# Fitting a nanobody to a GNAT acetyltransferase domain

A surface that mixes hydrocarbon with charge poses two problems at once: a binder has to cover the nonpolar side chains while leaving the polar groups either solvated or paired. The site studied here, on an acetyltransferase (GNAT) domain-containing protein from Bacillaceae, was such a surface, spread over helices, strands and loops. All structures and binding effects described here were computed, and none was measured in a laboratory.

Target sequence: MKTTTEVNFTKVTEQQQGAAKDIILEGFKEYFGFIDHTMNPDLNNIYRHYNMNGNAFYVGEIEDWIICTGAITKESESTARIERMSVKKEYRRQGIAQKMLFHLEKQAGKMGYSKIVMETNKEWPSAINLYNTNGYTPFKRDSQRIHMLKEL

Starting nanobody: EVQLVESGGGLVQPGGSLRLSCAASGFSIYDNGLIGWVRRAPGKGEELVAYIFPRVGWTDYADSVKGRFTISADISKNTAYLQMNSLRVEDTAVYYCAKYSDDIDGEPEHWGQGTLVTVSS

Structure prediction before any mutation:
């Protein structure tokens, strides 16, 4: 892994939300083979949706390029949900998803949360492994999803 | 050096059983997240049939094998197992043990060489 590239994590701006959406949708296309634009209404206005109290959407940047995303939403007063994790294809396998995850955990703690939950497709083993190797453990499954948690 | 060595494949009649082994070296299966079994049949893509997080003992299965296959791990031998019961012709495939990356989107970080399972009457 190269160590020469520093990723800056910042809250998404209104100007950046289009680029952030594109990264997330490209990930969907890779996993599902299609994009259903009606199924993810939060992506139609990321800035407004994640500006609500208890939420936050972060982008990771190298220079001026947005290369990854991650979001926090309020599940309860003490529990945050992580969602919308994505990394641009050419930047994968460089530890960037782990750095975003660490950033989200730090921010969730600052926002007053003591526990993080998330869910991911049970057929996406690398995503599941990312969370497990970072201290998340499974606690519930349904037909398509594995639900994982970490105490902060 | 990370290595995964599969064994236990073979020819079996429908309804039979086989036990596959995946001996891991170069890393601890207890410390490294999930280990999975992936199969490839001719003309079909990859299917993740089962995985285990050895540290917590969590397992999951593809719907196509649920109730028939059981994944387990022996930490002291650094080995994962796939017990395959009630085998069907459609289970015919090369089975690979896989260690996955810890990135959002990625193929297995390491594969074994695979072991062939043929189910035929």
């Amino acid at each position: 892994m190269k160590t020469t590239t520093e990723v800056n994590f910042t809250k998404v701006t209104e100007q950046q939300q289009g680029a952030a959406k594109d990264i997330i949708l490209e990930g969907f296309k890779e996993y599902f083979g299609f994009i259903d634009h009606t199924m993810n209404p939060d992506l139609n206005n990321i800035y407004r949706h994640y500006n609500m109290n208890g939420n936050a959407f972060y982008v990771g940047e190298i220079e001026d390029w947005i290369i990854c995303t991650g979001a926090i939403t309020k599940e309860s007063e003490s529990t945050a949900r992580i969602e919308r994790m994505s990394v641009k294809k050419e930047y994968r396998r460089q530890g960037i998803a782990q750095k975003m995850l660490f950033h989200l955990e730090k921010q969730a703690g600052k926002m007053g949360y003591s526990k993080i939950v998330m869910e991911t497709n049970k057929e996406w083993p690398s995503a599941i492994n990312l969370y497990n190797t970072n201290g998340y453990t499974p606690f519930k499954r349904d037909s398509q999803r594995i639900h994982m948690l970490k105490e902060l | 050096e990370v290595q995964l060595v599969e064994s236990g494949g073979g020819l079996v009649q429908p309804g039979g059983s086989l036990r596959l082994s995946c001996a891991a070296s170069g890393f601890s299966i207890y410390d490294n997240g999930l280990i999975g079994w992936v199969r490839r049949a001719p003309g079909k893509g990859e299917e993740l049939v089962a995985y285990i997080f050895p540290r917590v003992g969590w397992t999951d299965y593809a719907d196509s094998v649920k109730g028939r296959f059981t994944i387990s791990a022996d930490i002291s031998k650094n080995t994962a197992y796939l017990q395959m019961n009630s085998l069907r012709v459609e289970d015919t495939a090369v089975y690979y043990c896989a260690k996955y990356s810890d990135d959002i989107d990625g193929e297995p970080e390491h594969w074994g060489q695979g072991t062939l399972v043929t189910v035929s009457s």

Residues are numbered sequentially along each chain, without an antibody numbering scheme. In the starting model, the nanobody's CDR1 loop lay against the target helix bearing Pro125, Ile128 and Asn129. CDR2 reached the target's strand residues Pro138, Arg141 and Ile146, and CDR3 met its Met85, Arg92, Arg93 and Leu130. Each trial modified the best design so far, called the incumbent, and was compared with it.

## The strand face and the CDR3 tip

In trial 1, W58S+Y100L was predicted to diminish binding greatly. Binder Trp58 had covered target Pro138, Arg141 and Ile146, while binder Tyr100 had rested on target Pro125. Removing both rings plausibly cost buried surface, but the variant could not be placed reliably, and neither substitution could be singled out.

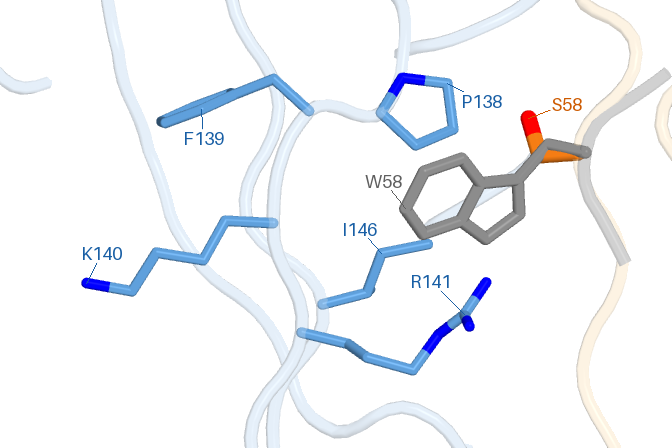
W58S, with the variant overlaid on the earlier design's pose, showing the old side chain in gray, the new one in orange and target Pro138, Arg141, Ile146 and their neighbors in blue. The close-ups each come from a single predicted structure, whose polar contacts are dashed; the text counts only contacts that most of the models share.

I104F, in trial 2, was expected to enhance affinity and became the incumbent. The CDR3 isoleucine had touched target Met85, Ala97 and Leu130. Phenylalanine kept these and also reached Ser86, Val87, Trp124 and Ala127, which suggested that the larger, flat ring filled a mostly nonpolar pocket more completely. Hydrogen bonds shifted along the loop, with the backbone at position 104 exchanging target Tyr31 for Arg92.

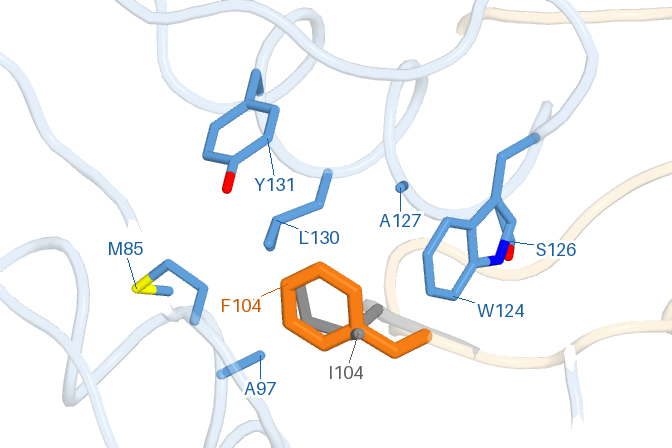
I104F among target Met85, Ala97, Trp124, Ala127 and Leu130.

Trial 3, T59Y, left predicted binding about the same and was not kept. This CDR2 position hydrogen-bonded to target Arg141 through its backbone, which either residue could supply, so the side chain probably mattered little.

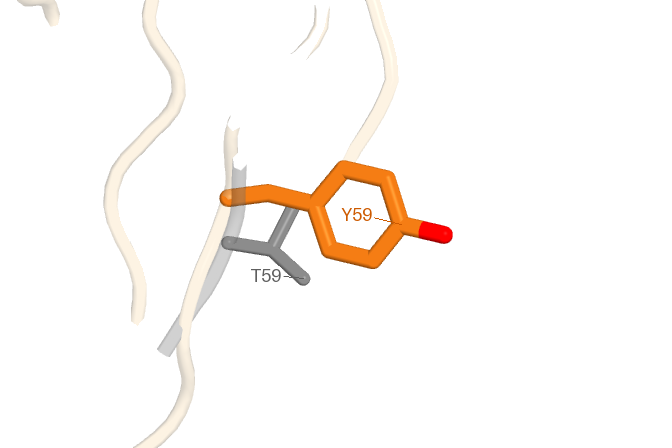
T59Y, with no target residue near enough to be drawn.

G106P was computed to be favorable in trial 4 and joined I104F in the incumbent. The CDR3 glycine had only grazed target Glu30 and Trp124, whereas proline sat against Glu30 and Tyr31. The backbone of binder Phe104 now bonded to target Trp124 and Ser126 instead of Arg92. Proline adds nonpolar surface and restricts backbone rotation, and either property could have helped.

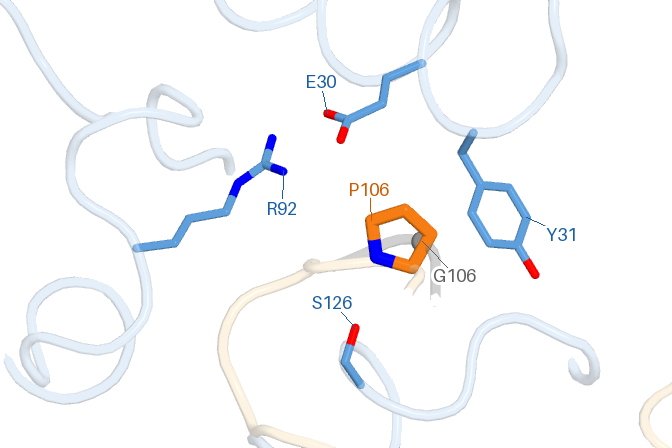
G106P beside target Glu30, Tyr31, Arg92 and Ser126.

## CDR2 and the flanks of CDR3

Trial 5 combined R55K+D102N, with essentially no change in expected affinity, and the incumbent stood. Binder Arg55 had donated hydrogen bonds to the backbone of target Asn132 and Tyr136, while lysine found no lasting partner. Binder Asn102 lay against target Asn129 and Leu130, as the similarly shaped aspartate had. The arginine's bonds thus seemed dispensable, unless the two substitutions offset each other.

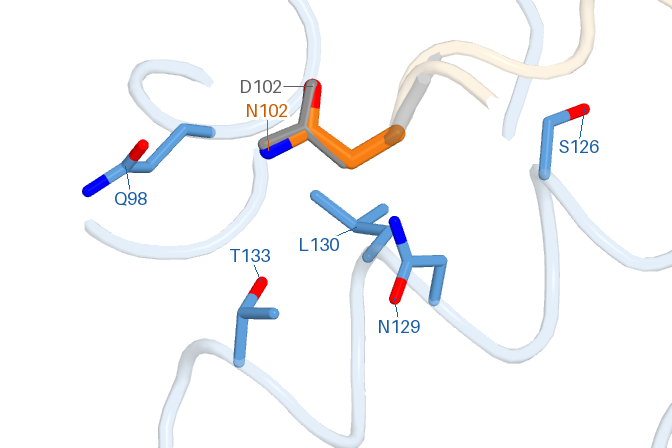
D102N near target Gln98, Asn129, Leu130 and Thr133.

With W58E+D105S, the trial 6 design was less likely to bind, by the model. Binder Glu58 formed a salt bridge with target Arg141 but no longer reached Ile146, and binder Thr59 lost its backbone bond to Arg141. Binder Ser105 kept a backbone bond to target Ser126 but gave up the aspartate's contact with Arg92 and salt bridge with Arg93. The new ion pair apparently did not repay these combined losses.

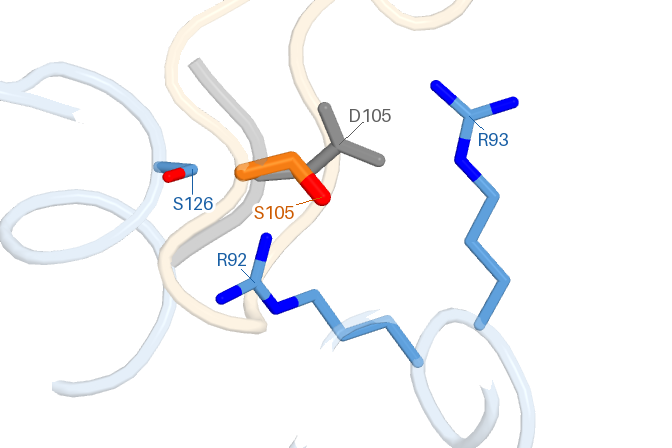
D105S beside target Arg92, Arg93 and Ser126.

S101G, in trial 7, was computed to be roughly neutral and was set aside. Glycine preserved the CDR3 backbone's hydrogen bond to target Asn129, so the serine hydroxyl appeared to contribute little. A new salt bridge between binder Asp105 and target Arg92 brought no evident gain.

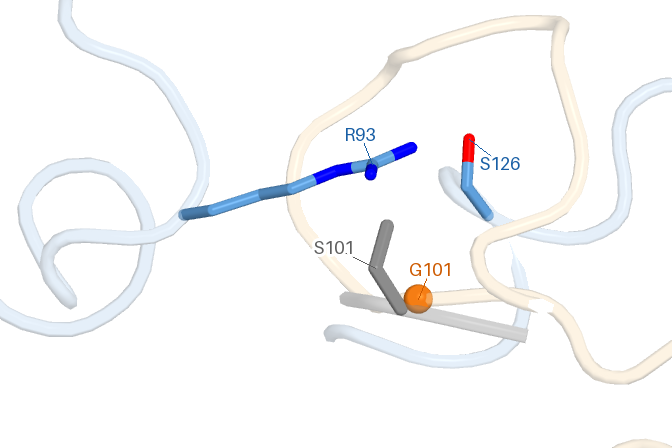
S101G near target Arg93 and Ser126.

In trial 8, W58Y+P106L was expected to reduce affinity. Binder Tyr58 retained the tryptophan's partners and added a hydrogen bond to target Arg141, while binder Leu106 touched target Trp124 as well as Glu30 and Tyr31. Although binder Phe104 lost its backbone bond to target Ser126, the contacts did not clearly explain the result. A smaller ring at 58 or a looser backbone at 106 might have been responsible.

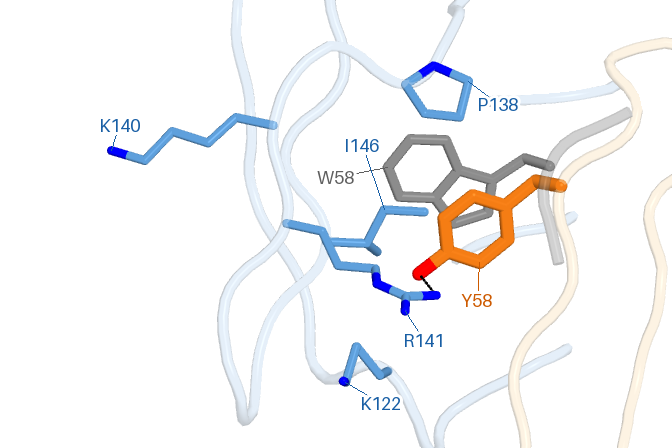
W58Y against target Pro138, Arg141 and Ile146.

Y51F+P108V was computed to be unfavorable in trial 9. Binder Tyr51 in CDR2 had leaned on target Lys122 and Ile128 and hydrogen-bonded to the Lys122 backbone. Phenylalanine, lacking the hydroxyl, only brushed those residues. Binder position 108 stayed at the fringe of target Arg93, yet binder Phe104 lost touch with target Ser86 and Val87. Either a missing polar anchor or a reshaped CDR3 could have caused the decline.

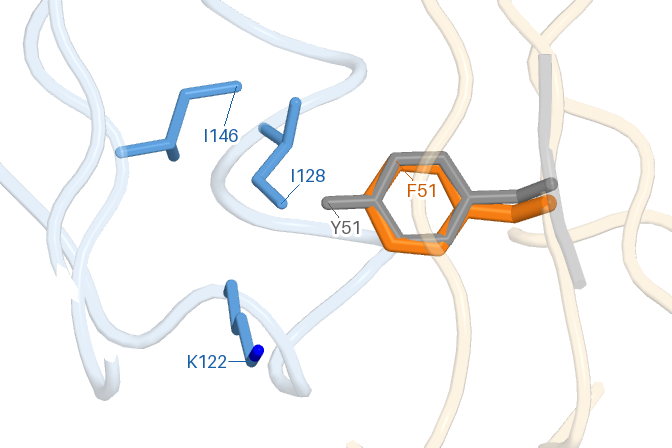
Y51F near target Lys122, Ile128 and Ile146.

## CDR3 beside the target's arginine loop

Trial 10, P106K+P108F, was predicted to diminish binding sharply. Binder Lys106 kept contact with target Tyr31 but lost Glu30, forming no salt bridge despite their opposite charges. Binder Phe108 gained a backbone bond to target Arg93, while binder Phe104 lost its hold on target Ser86 and Ser126. Removing both prolines may have relaxed the loop shape that seated Phe104.

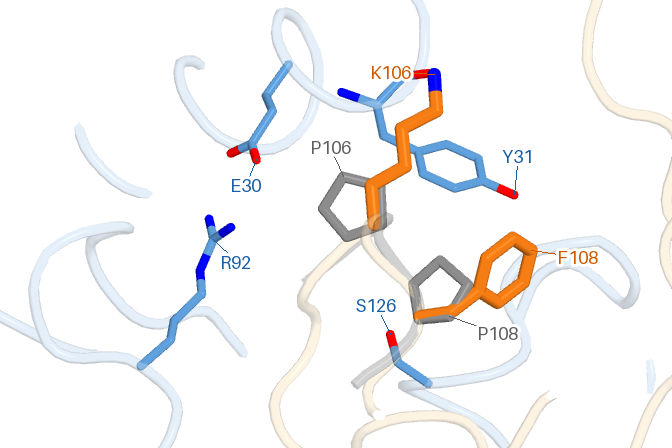
P106K+P108F with target Glu30, Tyr31, Arg92 and Ser126.

P108K+E109W made the trial 11 design far less likely to bind, by the model. Both original CDR3 residues had only skimmed target Arg93, and the variant yielded no trustworthy structure of the complex, so contacts offered no explanation. A more positive charge near the target's arginines was one possible cause, and an altered loop conformation was another.

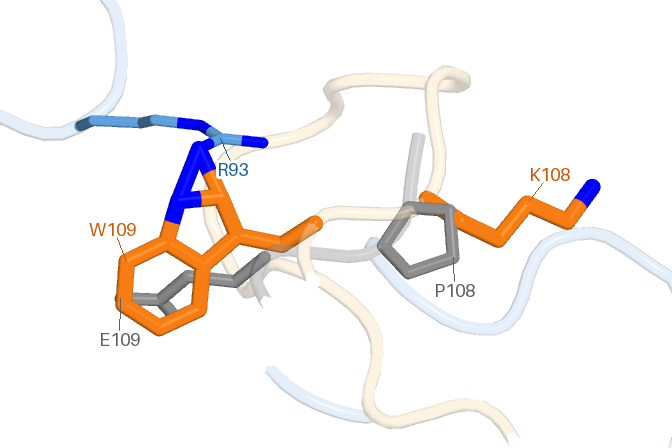
P108K+E109W with target Arg93.

Trial 12, the reversion F104I, was expected to reduce affinity substantially. Isoleucine still met target Met85, Ala127 and Leu130, but not Ser86, Val87, Ala97 or Trp124, and its backbone bonded to Arg92 in place of Trp124 and Ser126. This single substitution supported the inference that the aromatic ring suited the pocket, now with binder Pro106 also present.

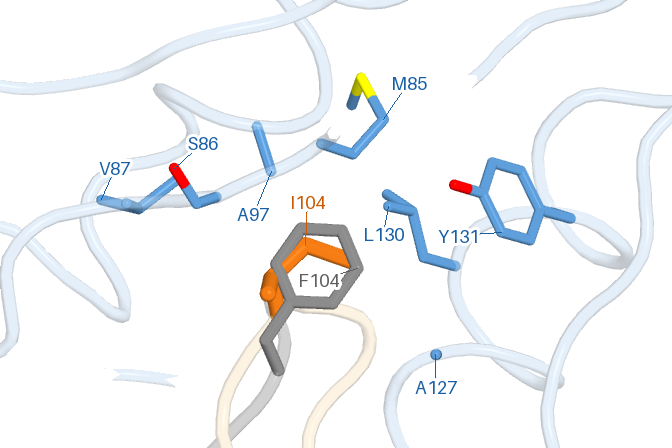
F104I among target Met85, Ser86, Val87, Ala97, Ala127 and Leu130.

## The central helix and the surfaces on either side

G33L+W58S was computed to be strongly unfavorable in trial 13. Leu33 in CDR1 reached target Thr133, which glycine had scarcely approached. Binder Ser58, however, left target Pro138 and Ile146 and hardly met Arg141, and the salt bridge from binder Asp60 to target Lys122 disappeared, along with the bond from binder Thr59 to target Arg141. The result fitted a need for a broad side chain at 58, although Trp58 had never been replaced alone.

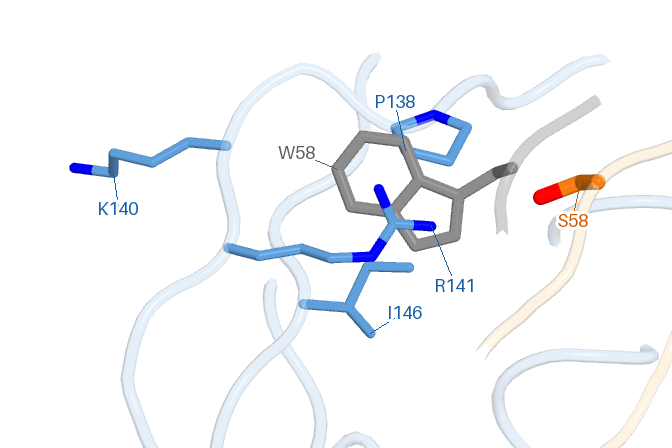
W58S facing target Pro138, Lys140, Arg141 and Ile146.

In trial 14, D103Y was predicted to diminish binding severely. The CDR3 aspartate had nestled against target Arg92 and Arg93 and hydrogen-bonded to the Arg93 backbone. Tyrosine touched only Arg93, without that bond, and neighboring binder Phe104 lost its backbone bonds to target Trp124 and Ser126. A compact carboxylate probably suited this positive loop and helped to position the adjacent ring.

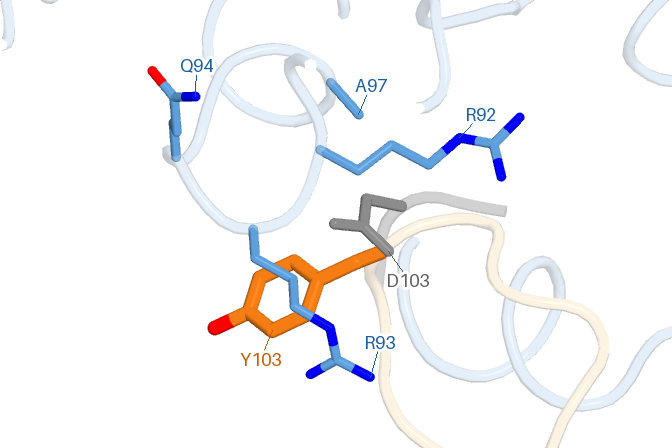
D103Y beside target Arg92, Arg93, Gln94 and Ala97.

F53L+D102N, in trial 15, was predicted to boost binding, and both substitutions entered the incumbent. Leu53 in CDR2 kept the phenylalanine's contacts with target Ile128, Asn132 and Pro138 but lost Ile146. Binder Asn102 stayed on target Leu130 and left Asn129. These reduced contacts did not explain the gain. D102N had earlier belonged to a neutral pair, but neither substitution was tested alone, so the credit remained shared.

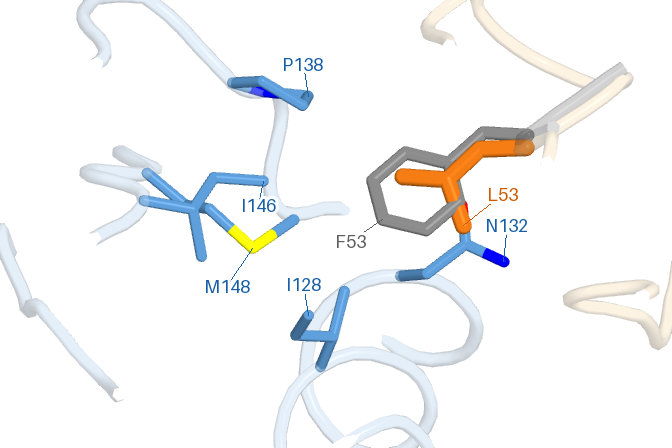
F53L among target Ile128, Asn132, Pro138, Ile146 and Met148.

Trial 16, L34Y+E107D, was expected to reduce affinity. Tyr34 in CDR1 met target Pro125, Ile128 and Asn129, as leucine had. Nearby, though, binder Leu48 parted from target Pro125, and binder Tyr51 and Arg55 lost their respective bonds to target Lys122 and Asn132, as if the bulkier ring had wedged the surfaces apart. Binder Asp107 also lacked the glutamate's backbone bond to target Arg93, so either substitution could have contributed.

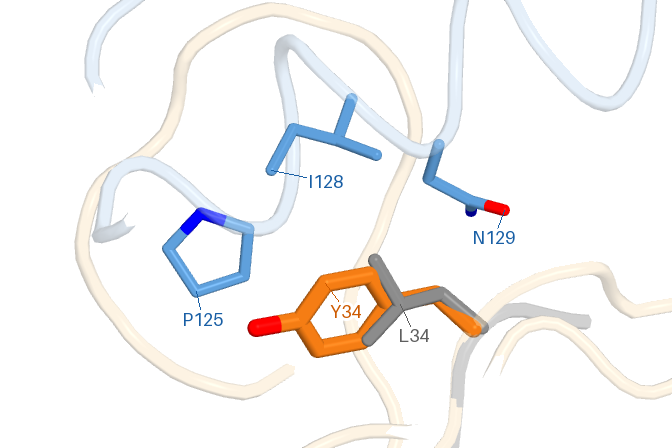
L34Y against target Pro125, Ile128 and Asn129.

The trial 17 design, carrying R55N+F104D, was less likely to bind, by the model. Binder Asn55 hydrogen-bonded to target Asn132 but no longer to Tyr136. Binder Asp104 gave up the pocket contacts and bonded to target Tyr31 and Arg92, consistent with the cost of burying a charge. New hydrogen bonds from binder Asn102 and Asp103 to target Gln98, Gln94 and Ala97 may have cushioned the loss.

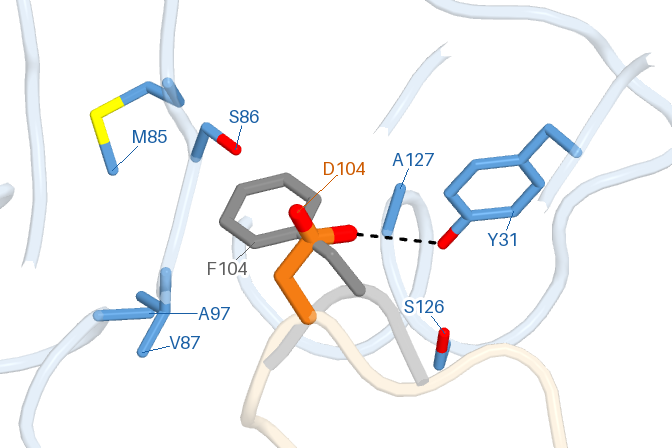
F104D with target Tyr31, Met85, Val87, Ala97 and Ala127.

S101N made no appreciable difference to predicted binding in trial 18, and the incumbent was retained. Serine and asparagine both made only glancing contact with target Ser126 and Asn129. As with glycine earlier, this CDR3 side chain seemed to do little at the interface.

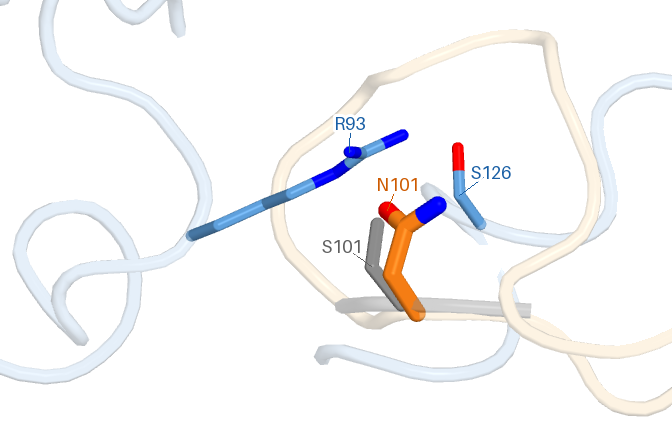
S101N near target Arg93 and Ser126.

## The interface as a whole

The best design overall came from trial 15 and carried F53L+D102N+I104F+G106P. By the model, it was far more likely to bind than the starting nanobody, and its interface was predicted with confidence.

Final nanobody: EVQLVESGGGLVQPGGSLRLSCAASGFSIYDNGLIGWVRRAPGKGEELVAYILPRVGWTDYADSVKGRFTISADISKNTAYLQMNSLRVEDTAVYYCAKYSNDFDPEPEHWGQGTLVTVSS

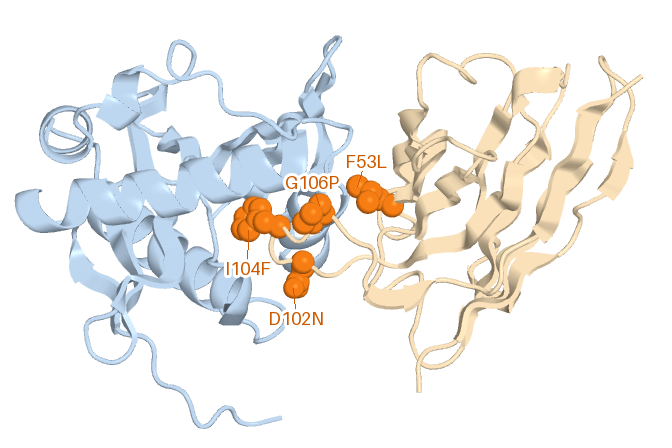
The whole final complex, with the target in pale blue, the binder in pale orange and side chains that differ from the start as orange spheres.

The predictions most clearly favored two features of CDR3, each tested by single substitution: phenylalanine at 104 for the target pocket around Met85, Val87, Ala97 and Leu130, and a small, acidic aspartate at 103 beside target Arg92 and Arg93. Proline at 106, against target Glu30 and Tyr31, also helped on its own.

Evidence from paired substitutions was less specific. In the binder, it favored keeping the broad ring of Trp58 over the target's strands, the hydroxyl of Tyr51, the moderate bulk of Leu34, the charge of Asp105 and the rigidity of Pro108, and it favored Leu53 together with Asn102. Binder positions 59 and 101 tolerated the alternatives tried.

The predictions argued against putting a smaller or charged residue in the pocket, a bulky aromatic at 103, or a small or polar residue at 58, and against replacing the CDR3 prolines. They gave no support to trading broad nonpolar contact for an extra salt bridge or hydrogen bond.